Mutating a minibinder against a deazaflavin-dependent oxidoreductase

The surface this binder covers is built from strands and neighbouring loops, with short stretches of helix alongside, and it mixes acidic side chains with several tryptophans. It belongs to a nitroreductase family deazaflavin-dependent oxidoreductase from Actinomycetota. All structures and outcomes described here are predictions, and none comes from an experiment.

Target sequence: MSWLTPFTDVECCDIVTVGRKSGQPRKTELWFGVVGDTLILVSGTGHSDWRENLLANASVDVHIEGNVRSGTARLVTDADERRAFGDVMAAKYDWEGDPSIGLTRHAWCYEVPVVAISNWG

Starting binder sequence: ASREEIERLIRIIEMTYRRLLRVLRRSPEEVAATQFDPPAYPGKQPGETPEEYKAALIEAIIRRLIELIEKLIRLLQ

In silico complex, binder last:
């Protein structure tokens, strides 16, 4: 049983990344999905510092409901995996996207790059 | 409407209500300073005080809750 299982219906986590320019910790509040032992993050903006930080340094701390675990981030590149993670996000959230930047719900759920976090410490 | 669709909508309503509680508990300054991704609601406008922004955000969340409840009512009919 994953440590994530009790938090499947919790709206937000916080992640702490290493700032790629400053080297300092950076905390961001995020929507997230859970698939088994994997935490799923999808950016809702045109540019996401947290995603760039994780691409430069995959180490990440995740805070959910007072629980903290360290994990390893990866960019999701497999098409079947990307689609499955999109289904989870579409089921959990009813967000219609952000028209001001041309981001549709479909694009957010199925086209925006997804970061997966696993291998918990 | 299937049982599964109704149950999903109830979970979304509950998550939205919990967001309202989180916003209510935070000071206007904390609300205005929060970096949230995705930014599910509009950000603070130029010239808006933190207090004005917090009130507007609360109104937006309440409006969304009403929309969700109305949808639930339609599914139960």
């Amino acid at each position: 049983m994953s440590w994530l299982t009790p938090f499947t219906d919790v709206e937000c986590c916080d992640i702490v990344t290493v700032g790629r320019k400053s080297g300092q910790p950076r905390k961001t509040e995020l929507w997230f999905g859970v698939v088994g032992d994997t935490l799923i993050l999808v950016s809702g903006t045109g540019h996401s510092d947290w995603r760039e930080n994780l691409l430069a340094n995959a180490s990440v701390d995740v805070h959910i409901e007072g629980n903290v675990r360290s994990g390893t981030a990866r960019l999701v590149t497999d098409a079947d995996e990307r689609r499955a993670f999109g289904d989870v996000m579409a089921a959990k959230y009813d967000w219609e996207g952000d028209p001001s930047i041309g981001l549709t719900r479909h694009a957010w759920c199925y086209e925006v790059p997804v970061v997966a976090i696993s291998n918990w410490g | 409407a299937s049982r599964e669709e109704i149950e999903r909508l109830i979970r979304i309503i509950e998550m939205t209500y919990r967001r309202l509680l989180r916003v209510l508990r935070r000071s206007p300054e904390e609300v205005a300073a929060t970096q949230f991704d995705p930014p599910a609601y509009p950000g603070k406008q130029p010239g808006e005080t933190p207090e004005e922004y917090k009130a507007a955000l609360i109104e937006a969340i309440i409006r969304r809750l009403i929309e969700l409840i109305e949808k639930l009512i339609r599914l139960l009919q």

The 77-residue binder lays its first helix across target E11 and the segment from A90 to D94. One of its loops runs along target E29 and L30 and reaches W31, W95 and W108. Each variant is made from the best design so far, the parent, and compared with it. Mutations always refer to the binder.

We begin with I12L/F36N/P38A. In the parent, I12 on the first helix rests on target D94, while in the loop F36 covers target C12, E29 and W31, and P38 sits against W31, G44, W95 and W108. The modelled interface holds about level. L12 now meets target Y93, N36 only grazes E29, and A38 lies on L30 and W31. New contacts, including a salt bridge from binder R19 to target E29, may offset the lost packing.

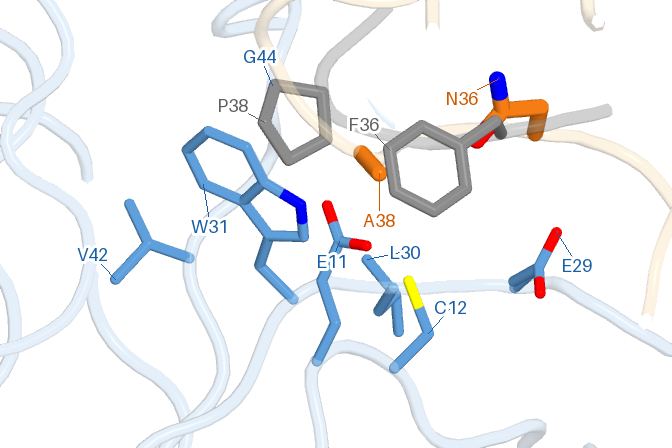
P38A and F36N near target E29, L30 and W31, with old side chains in gray, new ones in orange and target residues in blue. Throughout, dashed lines are the polar contacts of just the one model drawn; the discussion ignores those that don't recur across predictions.

A33G removes a methyl group from the second helix, at a position with no lasting target contact. It is predicted to destabilize the complex. G33 makes no steady contact either, but binder F36 leaves target C12, and binder D37 loses its hydrogen bond to target S48. Glycine may loosen the helix that leads into the binding loop.

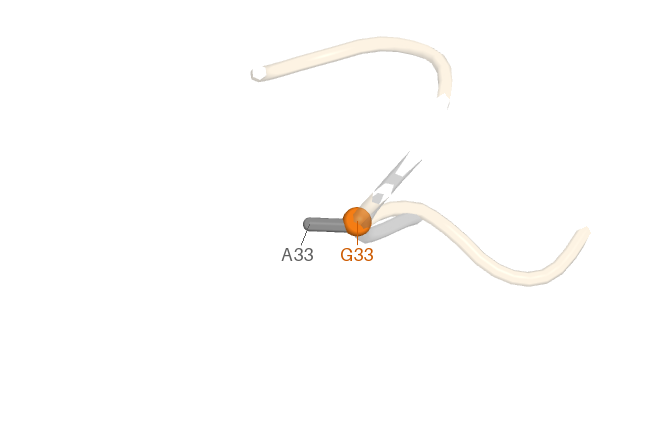
A33G, with the old binder laid onto the new pose and no target residue close enough to draw.

R8W/R26Y/D37I replaces three charged residues. Binder R8 hydrogen bonds to the backbone of target A90 and A91, and R26 pairs with target E29. In the loop, D37 makes backbone hydrogen bonds with target E29 and W31 and also bonds to G44, S48 and W50. The combination is expected to hurt, and the binder can no longer be placed reliably. Isoleucine cannot supply aspartate's side-chain hydrogen bonds, which is a plausible cause, but any of the three mutations could contribute.

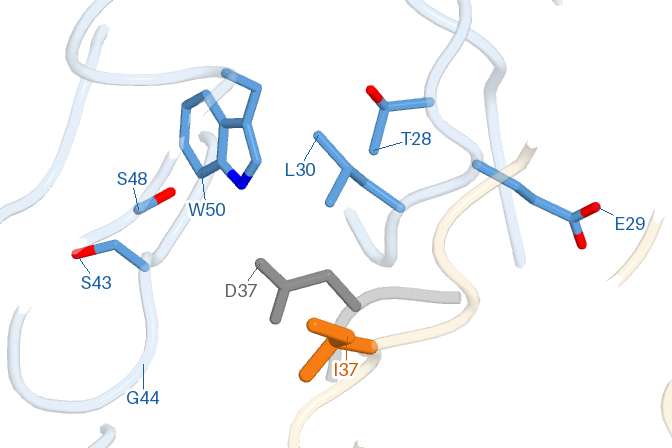
D37I among target E29, G44, S48 and W50.

Q35R changes a loop glutamine that only brushes target T28 and E29. Predicted stability stays much the same, and the starting design remains the parent. R35 makes a backbone-to-backbone hydrogen bond with target E29. That bond needs no particular side chain, and the added charge appears to find no partner.

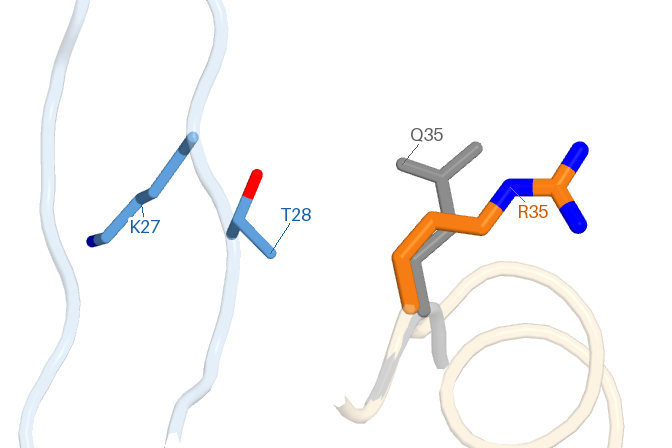
Q35R beside target K27 and T28.

L9M/I12Q/F36N combines two mutations in the first helix with one in the loop. L9 has no steady partner, I12 leans on target D94, and F36 lies over target C12, E29 and W31. The modelled interface improves, making this variant the parent. The binder shifts: M9 packs against target D94, Q12 touches Y93 and bonds to the D94 backbone, and N36 bonds to target E29. Binder R8 gives up its bonds to the target backbone but also escapes the like charge of target R105. Amides may suit these polar spots better than hydrocarbon does, although no single mutation can take the credit.

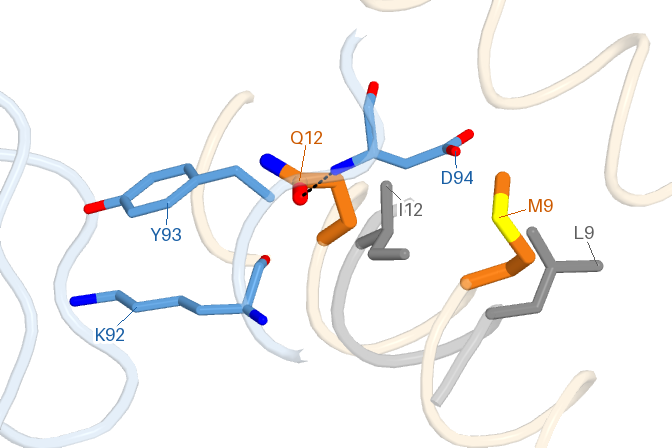
I12Q and L9M beside target K92, Y93 and D94.

D37N neutralizes the loop aspartate, which in this parent pairs with the backbone of target E29, rests on L30 and hydrogen bonds to W50. The modelled interface deteriorates. N37 keeps the backbone pairing and the packing but loses the bond to target W50. A carboxylate is probably the better acceptor for that indole NH, even against an amide of nearly identical shape.

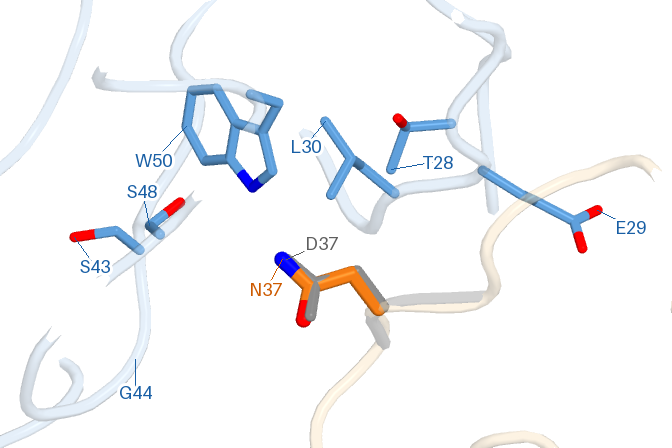
D37N near target E29, L30 and W50.

Next door but one is binder P39, which since the shift lies against target W31, G44, W95 and W108, where P38 used to be. P39F is predicted to destabilize the complex severely. The phenylalanine finds no steady contact, and binder P38 comes away from target E29 and L30. The site seems to suit a compact ring that also restrains the backbone, and a larger hydrophobe apparently cannot substitute.

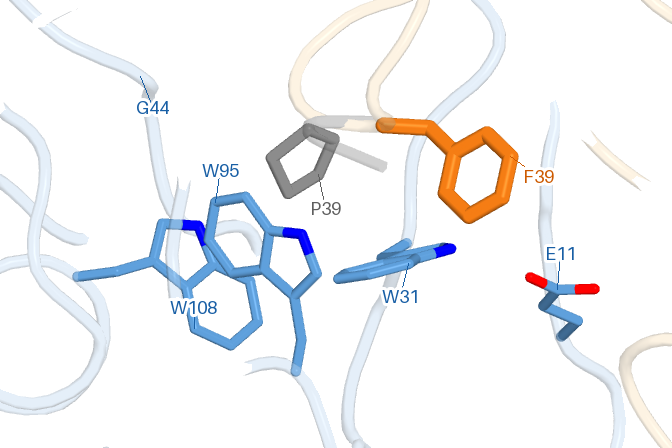
P39F with target W31, G44, W95 and W108.

A40R puts a long, charged side chain in place of a loop alanine that rests on target W31. This is expected to hurt a great deal. R40 still touches W31 and gains a salt bridge to target D94, but binder M9 loses its packing there and Q12 loses its bond to the D94 backbone. The arginine probably displaces interactions worth more than the ion pair it brings.

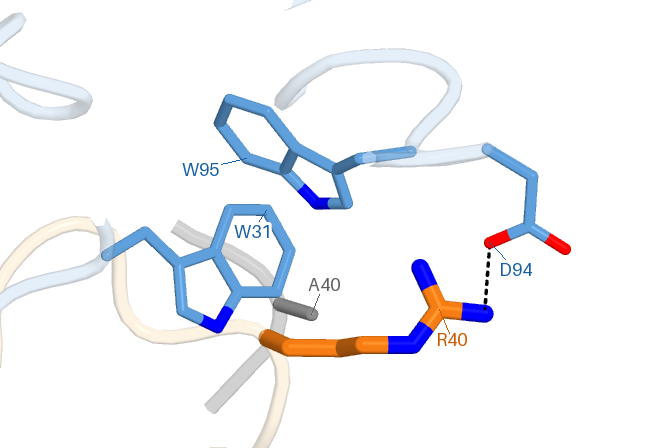
A40R near target W31, D94 and W95.

On the first helix, M15L alters a methionine that spans target D9, V10 and E11 on one side and K92 and Y93 on the other. The modelled interface deteriorates sharply. L15 holds the first of these segments but no longer reaches the second, and binder R8, Y41 and R64 lose packing too. Methionine's longer, unbranched chain seems to be what bridges the two segments.

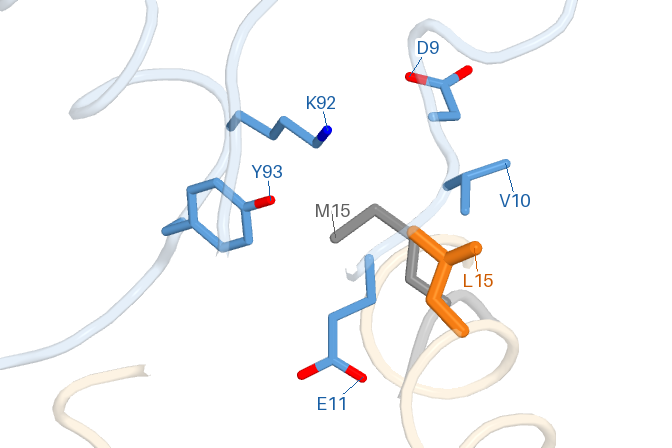
M15L with target D9, V10, E11, K92 and Y93.

T34G strips the side chain from a loop threonine lying along target K27, T28 and E29. The prediction is a strongly destabilized complex. G34 retains only a glancing contact with target K27. Lost packing and a more flexible backbone probably both count against it.

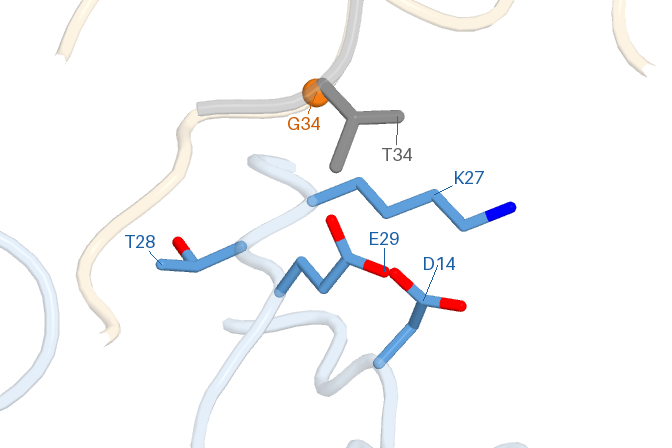
T34G beside target K27, T28 and E29.

A56E adds a charge to the third helix, where the alanine has no regular contact with the target. The mutation is expected to help and is carried forward. E56 has no steady target partner either, so the contacts do not explain the gain.

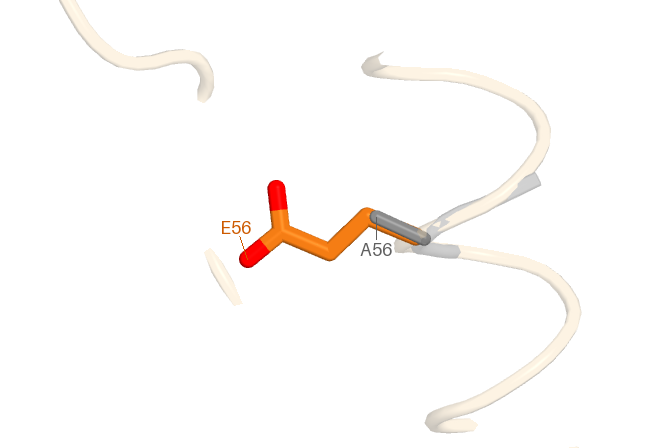
A56E, with no target residue near enough to be drawn.

R19N shortens a first-helix arginine that lies against target E11 and C12 and forms a salt bridge with E29. It is predicted to stabilize the complex, and the variant becomes the parent. N19 packs against target E11 and hydrogen bonds to it, and the bond from binder N36 to target E29 reappears. With binder R22 also available to pair with E29, a short amide directed at E11 may be more useful here than another positive charge.

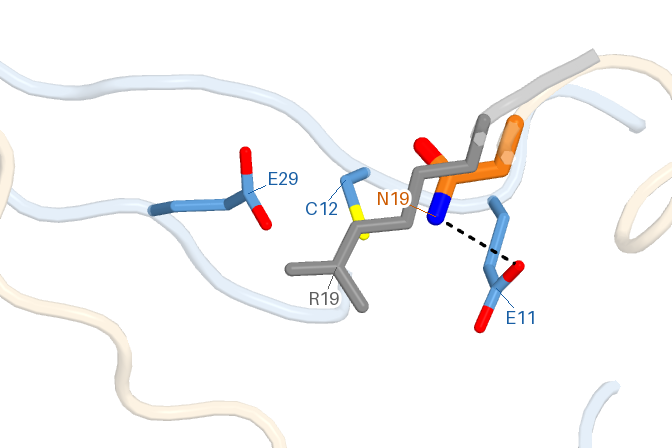
R19N near target E11, C12 and E29.

R18Y replaces the adjacent arginine, which hydrogen bonds to the backbone of target D9. The modelled interface is essentially unchanged in quality, so the parent stays. Y18 makes no lasting contact, while binder R26 picks up a salt bridge to target D14 and comes close to the like charge of K27. Either the lost bond matters little or this rearrangement compensates.

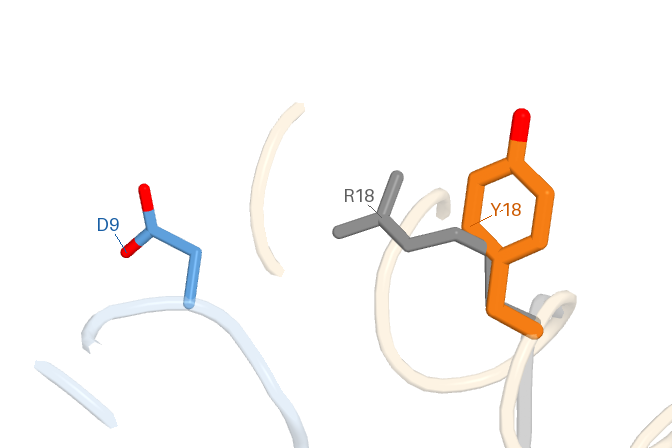
R18Y beside target D9.

P39K returns to the loop proline, which in the current parent touches target W31, W95 and W108. Lysine is expected to hurt. It keeps contact only with W31, presumably because a flexible, charged chain fits among the indole rings less snugly than proline does.

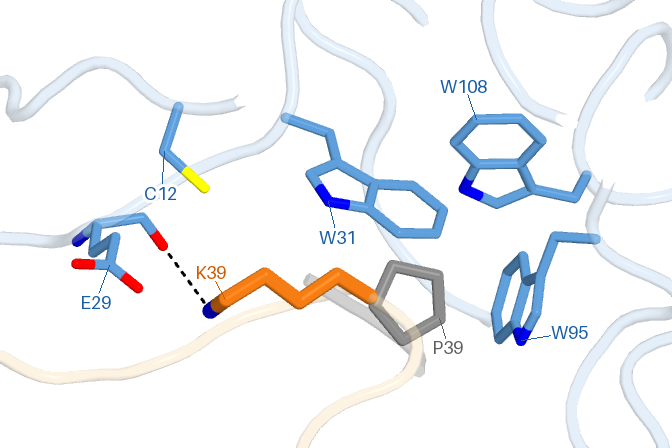
P39K with target W31, W95 and W108.

P39S tries a small polar residue against the same target tryptophans. The modelled interface deteriorates. S39 merely skims target G44, W95 and L103, and binder P38 loses its contact with target E29. Since aromatic, charged and small replacements all fall short, excess bulk cannot be the whole explanation, and proline's shape and rigidity probably matter.

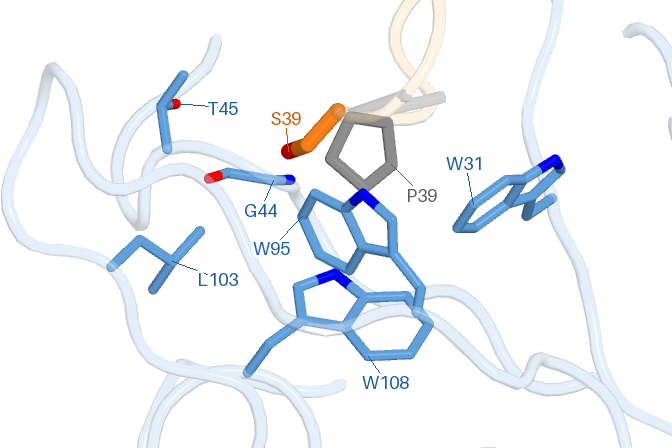
P39S near target W31, G44, W95, L103 and W108.

Q12I/R18Q/N19R changes three polar residues of the first helix. Q12 lies along target K92 to D94 and bonds to the D94 backbone, R18 bonds to the backbone of target D9, and N19 bonds to target E11. Together they are predicted to destabilize the complex greatly. I12 keeps only its packing against D94, Q18 has no steady partner, and R19 resumes its earlier contacts. Binder R8 regains its backbone bonds but is again near target R105. Undoing R19N probably costs something, as may the loss of Q12, but their shares cannot be separated.

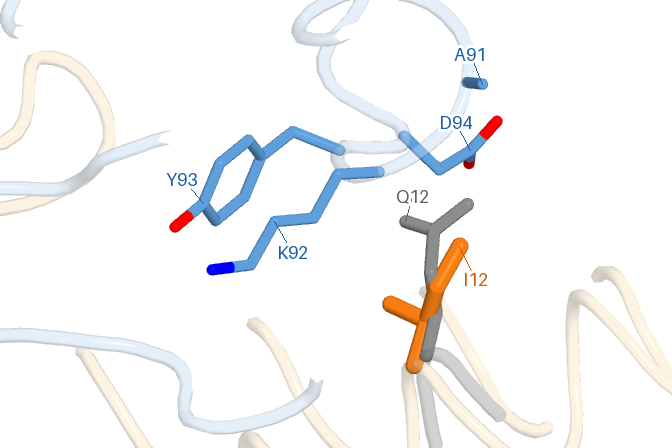
Q12I beside target A91, K92, Y93 and D94.

R22K swaps one basic residue for another where the first helix forms a salt bridge with target E29. It is expected neither to help nor to hurt appreciably, and is not kept. K22 makes the same salt bridge, which suggests that either positive side chain will serve.

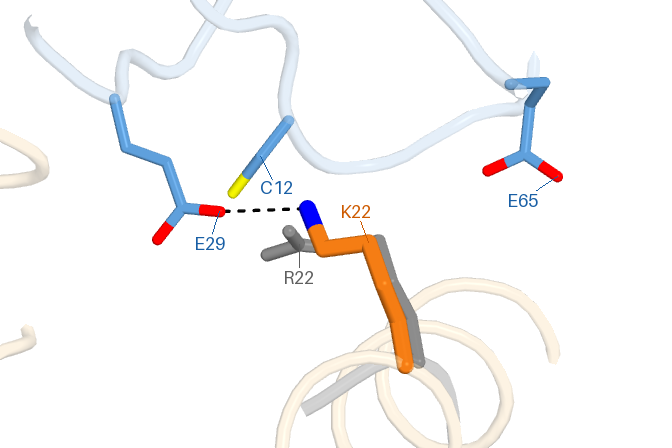
R22K near target C12, E29 and E65.

T16Y places a large aromatic residue on the first helix, where threonine makes only faint contact with target E11. The modelled interface deteriorates markedly. Y16 hydrogen bonds to target W95 and D98, but the binder moves, and its R8, M9 and M15 lose packing against target A91, D94 and D9, respectively. Making room for the ring seems to unseat the helix.

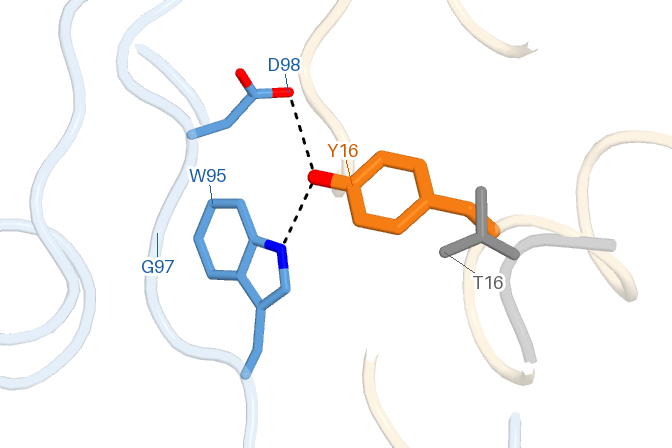
T16Y near target W95, G97 and D98, with the old binder laid onto the new pose.

The best design overall is therefore L9M/I12Q/R19N/F36N/A56E. Its interface is modelled with confidence and is predicted to be far better than that of the starting design.

Final binder sequence: ASREEIERMIRQIEMTYRNLLRVLRRSPEEVAATQNDPPAYPGKQPGETPEEYKAELIEAIIRRLIELIEKLIRLLQ

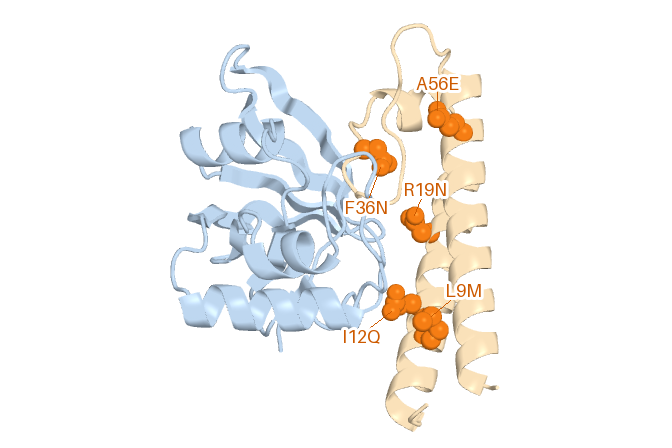
The whole final complex, with the target in pale blue, the binder in pale orange and side chains that differ from the start as orange spheres.

Against this target, the predictions favor a closely seated helix working with a well-ordered loop. On the binder's helix, they prefer methionine at 15 to bridge the target segments around E11 and Y93, and a short amide at 19 to bond to target E11. M9 and Q12, which engage target D94, are favored as a set with N36. Position 22 accepts arginine or lysine opposite target E29. In the loop, the preferences are T34 along the target strand, the D37 carboxylate toward target W50, P39 against W31, W95 and W108, and a small alanine at 40. Binder positions 18 and 35 tolerate the replacements tried, and glutamate at 56 is favored for no evident reason at the interface.

The predictions argue against glycine at binder positions 33 and 34, against replacing P39, and against bulky residues such as tyrosine at 16 or arginine at 40. Even conservative swaps like M15L and D37N are expected to hurt, and a new salt bridge or hydrogen bond appears to be a poor trade when it pulls the first helix away from its partners.